The target is the ribosome hibernation promoting factor of Gammaproteobacteria: MQLALSGHHVDITDSLREYTTTKFNKIKRHFDKVIDVHVILSVEKLEQKAEATIQLNGTRIFAEDTQENMYAAIDTLVDKLDRQVVKHKEKTSSHR

The starting design is a 63-residue minibinder: SSMSEEEQRKFYENNLKYMSRLYERHKREGKREKGGEEEEEILKRILKMPQREYEEFLRRLRQ

Co-folded model of the target and the binder:
Amino acid sequence: MQLALSGHHVDITDSLREYTTTKFNKIKRHFDKVIDVHVILSVEKLEQKAEATIQLNGTRIFAEDTQENMYAAIDTLVDKLDRQVVKHKEKTSSHR
Amino acid sequence: SSMSEEEQRKFYENNLKYMSRLYERHKREGKREKGGEEEEEILKRILKMPQREYEEFLRRLRQ
């Protein structure tokens, strides 16, 4: 799994990088067919937004969340993506 | 950086407040699950990093 992390109007600090990496590694444990993860963290007028795209084999999953703090946005974003990964996994298992 | 001084201050303050609450919640819940101790150590380390970053920001403002 490769994770690319970018900041728009916000400096990606060591703490943000560590937290993001840690949270997305939990998704990888859930679904080992994750190819690429692209995460964008952005700040605009005190709104802190986290968005990400997960590339799976043959499909792409996207989610985003905006909060008053970046760590909350990352947490909710990961929850949304995890739910989508689970749904994808169940769908694939049913088609077997 | 692209944020104003006031925006940076609120950014750090809001993030530290959230991380403190998350850490306290994790302490109550994390010890009941497998891997809770390892995750607790990671969160504890990460919580210290934003605090250090904020203190450095404040030091810079005083200069």

The binder's first helix lies against target Val10, Val43, Gln48 and the stretch from Glu68 to Asp75. Its second helix follows the target from Thr13 to Thr22. All structures and binding outcomes here are computed, with no experiment behind them. Each variant is made from and compared with the working design, the best so far.

What follows from changing binder Lys10 to Arg, where the first helix grazes target Leu46? Predicted binding is essentially unaltered. Arginine keeps the charge but finds no lasting partner, and the working design stays.

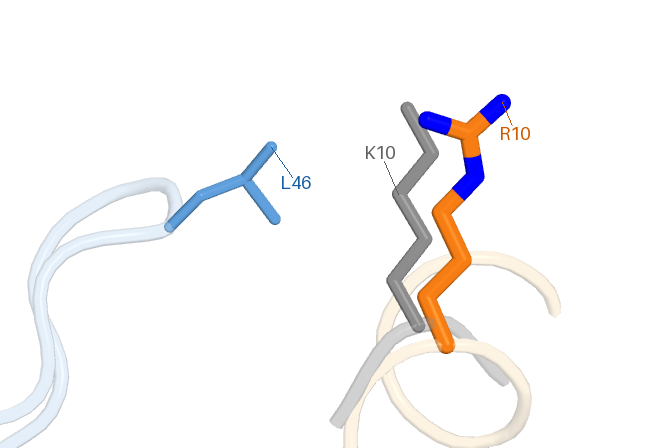
Lys10 to Arg near target Leu46, with the old side chain gray, the new one orange and target residues blue. In every panel, a dashed line is a polar contact in that particular model; a bond that most other predictions lack is treated as absent in the text.

Binder Asn15, in the first helix, hydrogen-bonds to the backbone of target Met70 and rests against Tyr71. Should Asn15 to Leu bind worse? Yes, it is predicted to, and no reliable bound arrangement emerges. Leucine is similar in size but cannot make that hydrogen bond, which probably explains the loss.

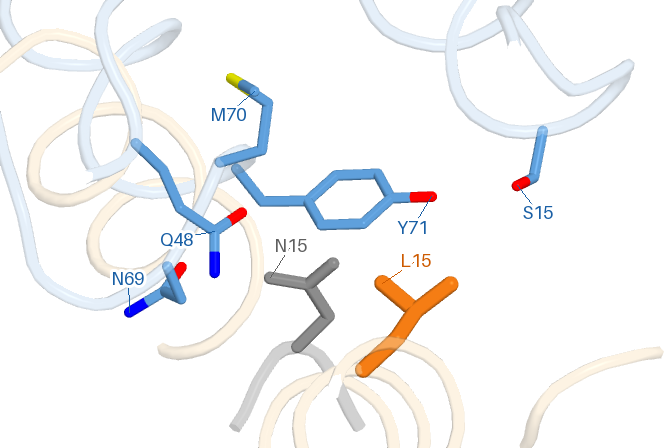
Asn15 to Leu, overlaid on the earlier pose, with target Met70 and Tyr71.

Now combine Lys10 to Tyr, Asn15 to Trp and Glu53 to Asp. Binder Glu53, in the second helix, touches target Thr13 and hydrogen-bonds to Ser15. Does binding get worse or better? Worse, by prediction, with the binder's placement uncertain. Lost hydrogen bonds at position 15 or 53 could be responsible, but the effects cannot be separated.

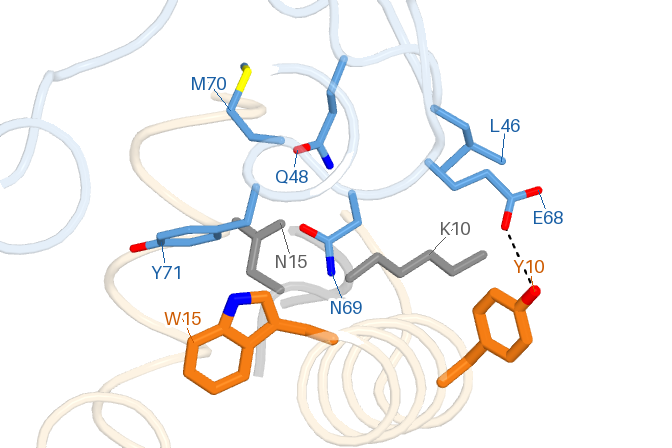
Asn15 to Trp and Lys10 to Tyr, with target Leu46, Met70 and Tyr71.

Binder Tyr18 lies against target Asn69, Tyr71 and Ala72 and hydrogen-bonds to Asp75. In the binder's second helix, Glu39 has no stable partner and Leu43 brushes target Tyr19. Does the design bind better with Tyr18 to Val, Glu39 to Lys and Leu43 to Thr? No, it is expected to bind worse, and its position is unresolved. Losing the ring is one plausible cause among several.

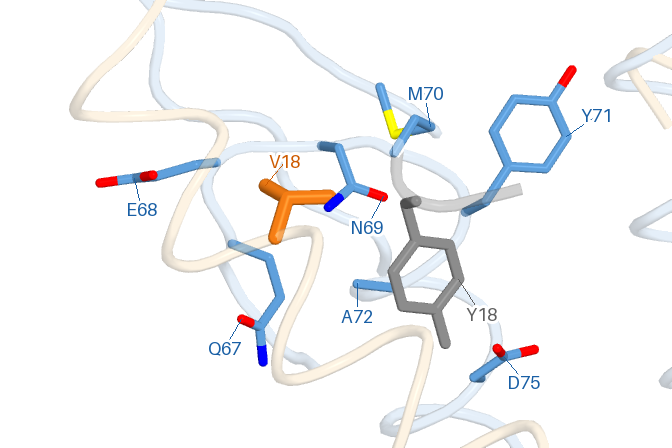
Tyr18 to Val, overlaid on the earlier pose, with target Asn69, Tyr71 and Asp75.

Binder Met3 touches target Val43, binder Leu22 skims target Tyr19 and Asp75, and binder Arg45 forms a salt bridge with target Glu18. Do Met3 to His, Leu22 to Val and Arg45 to His together loosen the hold? Yes, the modelled hold weakens, leaving no dependable complex. Mostly neutral histidine would be a poor salt-bridge partner, though any of these substitutions may contribute.

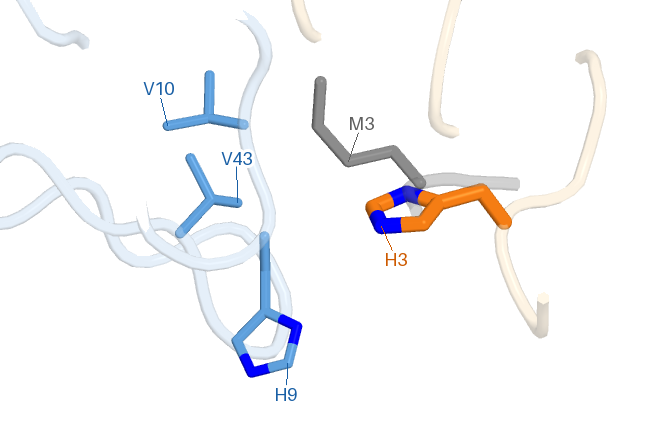
Met3 to His, overlaid on the earlier pose, with target Val10 and Val43.

Back beside target Leu46, what does binder Lys10 to Ser do? It leaves predicted binding about the same and is not kept. Serine also grazes Leu46, suggesting that neither length nor charge matters much here.

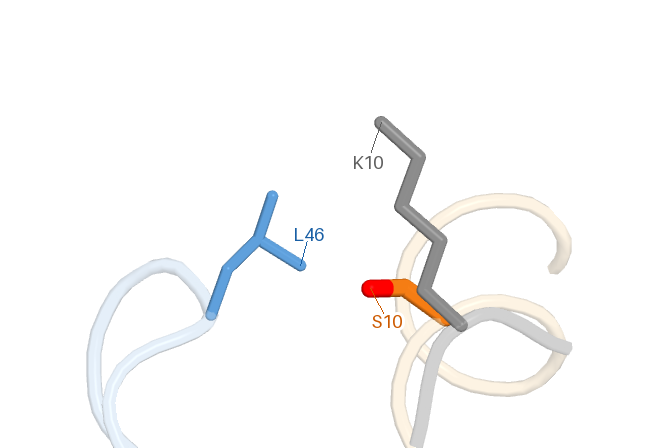
Lys10 to Ser beside target Leu46.

Binder Glu7, early in the first helix, only just reaches target Lys45. Should Glu7 to Trp bind worse? Yes, the prediction is worse, with no clear docking position. A bulky ring may sacrifice a loose charge attraction, although so faint a contact explains little.

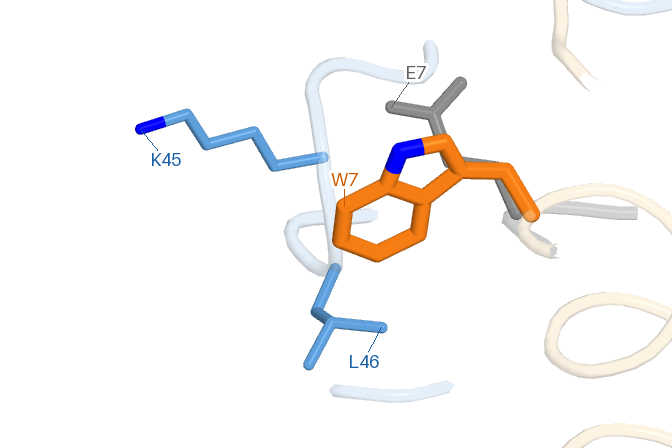
Glu7 to Trp near target Lys45 and Leu46.

Binder Asn14 hydrogen-bonds to the backbone of target Glu68. Is binding worse or better with Asn14 to Ser? Most likely neither, according to the prediction, so asparagine stays. Serine makes only glancing contact with target Gln48, Glu68 and Asn69, so the hydrogen bond appears dispensable.

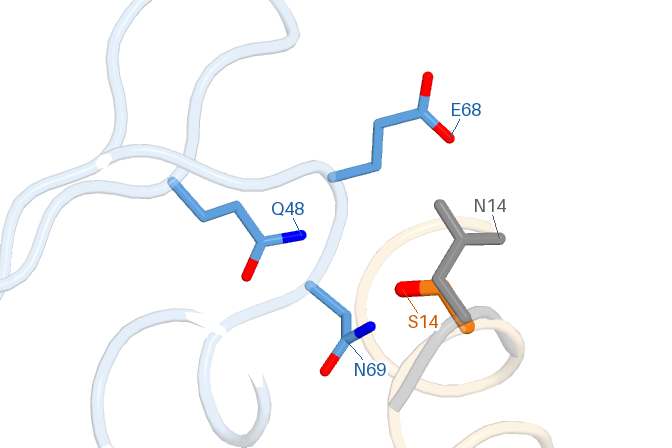
Asn14 to Ser with target Gln48, Glu68 and Asn69.

Take Glu7 to Arg, Asn15 to Leu and Glu53 to Arg, at binder positions facing target Lys45, Met70 and Ser15 respectively. Does this variant bind better? No, computed binding is worse, and the new contacts are uncertain. Leu15 is already harmful alone, so the arginines cannot be judged.

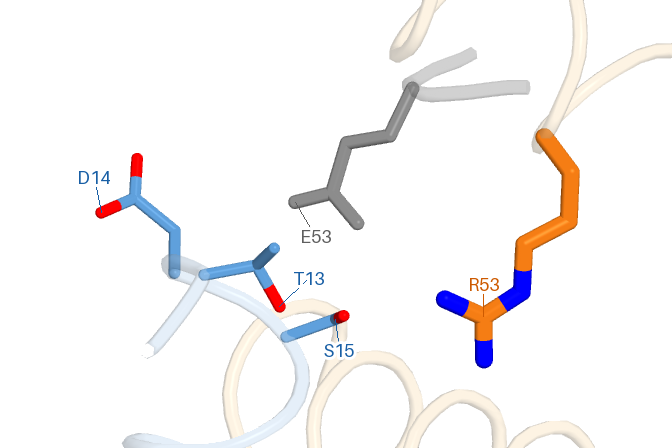
Glu53 to Arg, overlaid on the earlier pose, with target Thr13, Asp14 and Ser15.

Does binder Tyr18 to Asp, replacing the ring beside target Tyr71 and Asp75, reduce the hold? Yes, the predicted hold is reduced, and no convincing fit remains. Aspartate probably gives up packing while bringing a negative charge toward Asp75.

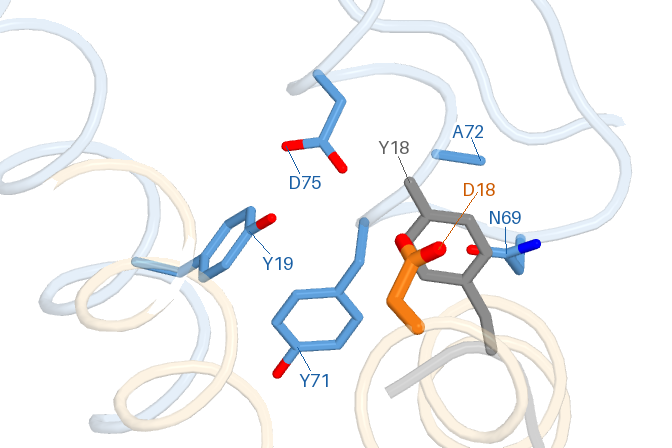
Tyr18 to Asp, overlaid on the earlier pose, with target Tyr71 and Asp75.

Binder Met49, in the second helix, leans on target Asp14 and Ser15. What is the consequence of Met49 to Glu? Predicted binding falls, without a trustworthy placement. Repulsion from Asp14 and the loss of nonpolar surface are both reasonable explanations.

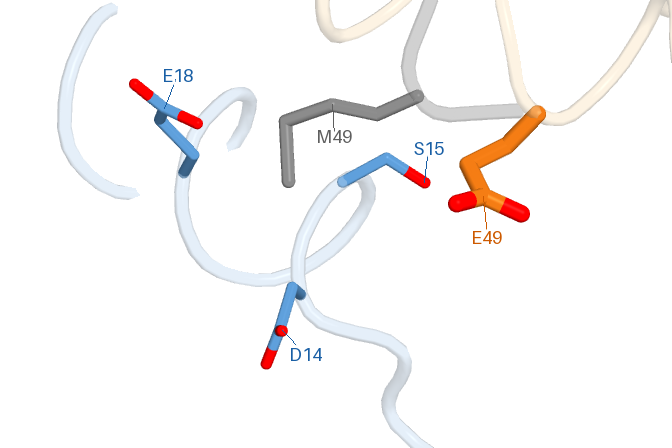
Met49 to Glu with target Asp14, Ser15 and Glu18.

Should binder Tyr18 to Arg, putting a positive charge where tyrosine meets target Asp75, bind worse? Yes, it is expected to, and its contacts cannot be assigned. Since both charges fare poorly, this spot seems to prefer tyrosine's flat ring and hydroxyl.

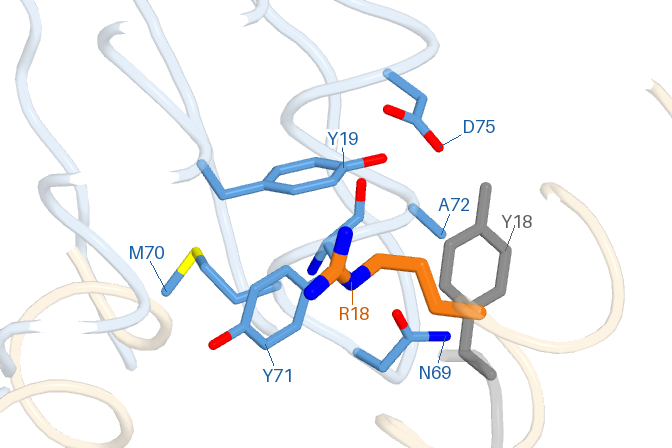
Tyr18 to Arg, overlaid on the earlier pose, with target Tyr71, Ala72 and Asp75.

Binder Glu39 has no persistent contact with the target. Does Glu39 to Ala make binding worse or better? Worse, in the prediction, with no well-defined complex. Direct contacts do not explain this, though longer-range attraction to target lysines might.

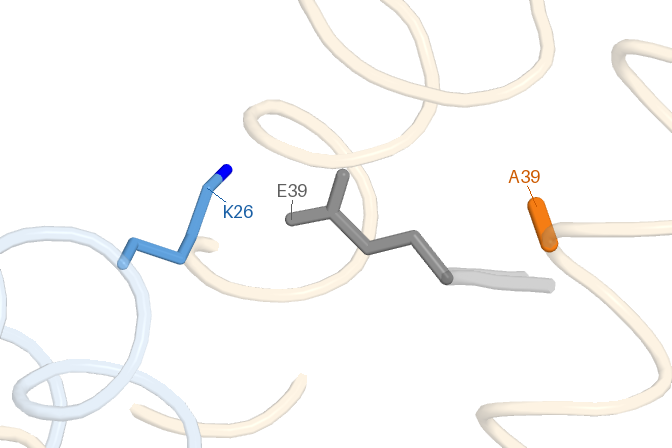
Glu39 to Ala, overlaid on the earlier pose, with target Lys26.

Binder Pro50 sits within the second helix, against target Ser15. Does the design bind better with Pro50 to Leu? Yes, predicted binding is far better, and this becomes the working design. Leucine reaches target Tyr71, probably burying nonpolar surface against its ring. Replacing proline may also steady the helix by restoring a backbone hydrogen-bond donor.

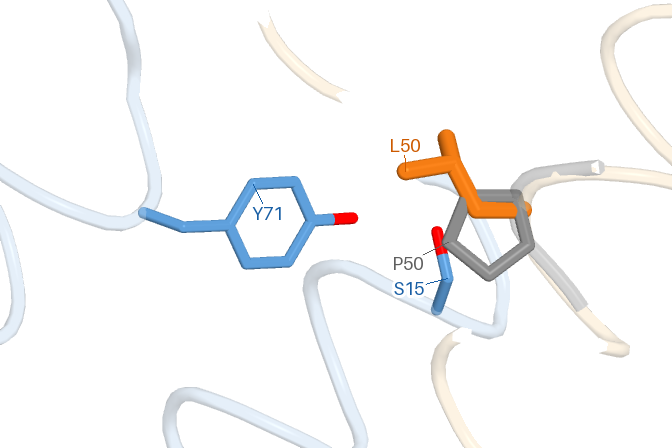
Pro50 to Leu with target Ser15 and Tyr71.

In this working design, binder Asn14 merely brushes target Glu68 and Asn69. Does Asn14 to Val weaken the hold? No, the modelled hold becomes firmer, and valine is carried forward. It nestles against Asn69, suggesting that a compact branched side chain fits this target loop better than asparagine or serine.

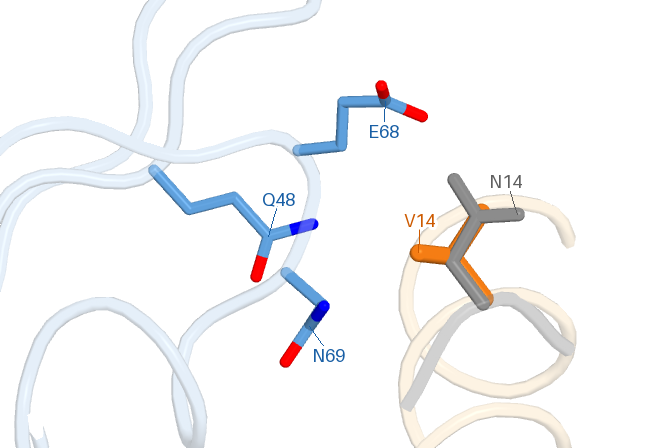
Asn14 to Val with target Gln48, Glu68 and Asn69.

Binder Phe11 contacts target Val10, Val43, Gln48 and Met70. Binder Ile46 meets target Glu18 and Tyr19, while binder Met49 now meets target Ser15 and Glu18. What comes of Phe11 to Tyr, Ile46 to Val and Met49 to Leu together? Predicted binding improves, and all three enter the working design.

Tyr11 keeps the old ring's partners except Met70, Val46 adds target Ser15, and Leu49 lies against target Asp14 and Ser15. Binder Glu39 also gains a salt bridge with target Lys23. These conservative substitutions may seat the helices better, but none can be credited alone.

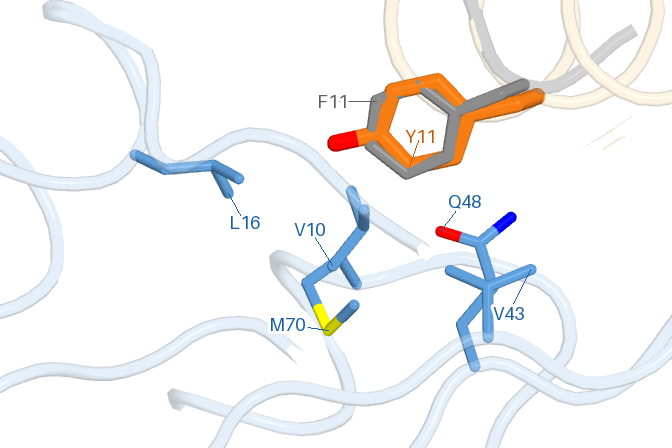
Phe11 to Tyr with target Val10, Val43, Gln48 and Met70.

Binder Ser2, in the opening loop, lightly touches target His9. Should Ser2 to Asp bind worse? No, it is predicted to bind about the same, and the working design stands. Aspartate hydrogen-bonds to and rests against His9, while binder Ser1 loses its backbone hydrogen bond to His9 and meets target Val10. The gains and the loss may cancel.

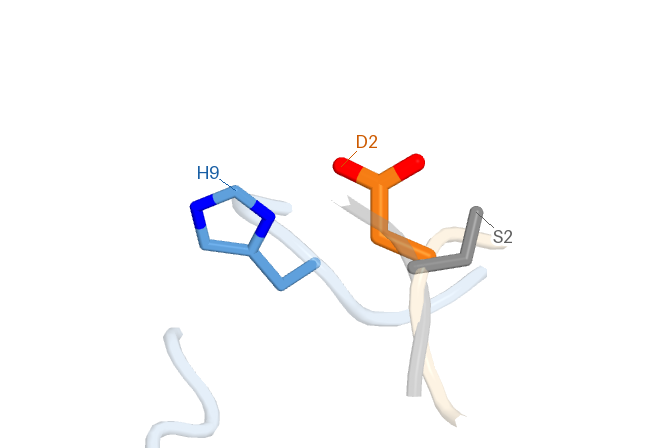
Ser2 to Asp beside target His9.

The best design carries Phe11 to Tyr, Asn14 to Val, Ile46 to Val, Met49 to Leu and Pro50 to Leu. Its interface is confidently modelled, and it is predicted to bind far better than the start: SSMSEEEQRKYYEVNLKYMSRLYERHKREGKREKGGEEEEEILKRVLKLLQREYEEFLRRLRQ

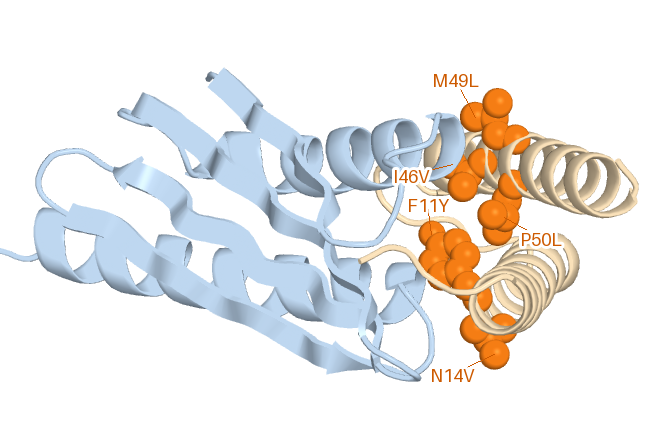
The final complex, with the target pale blue, the binder pale orange and the changed side chains as orange spheres.

What, then, does this target want? The predictions favor nonpolar packing around target Tyr71 and Tyr19, supplied by binder Leu50, Met19 and Val46, with leucine in place of proline giving the largest gain. In the binder's first helix, they favor an aromatic ring at 11, valine at 14, asparagine at 15 to bond with the target's Met70 backbone, and tyrosine at 18 to reach target Asp75. In the second, they favor a nonpolar residue at 49 and retain polar pairings: binder Glu39 with target Lys23 and Lys26, binder Arg45 with target Glu18, and binder Glu53 with target Thr13 through Ser15.

Binder positions 2 and 10 tolerate the single substitutions tried. The predictions argue against leucine at 15, either charge at 18, glutamate at 49, tryptophan at 7 and alanine at 39. Those last two show that a residue with little visible contact is not necessarily free to change.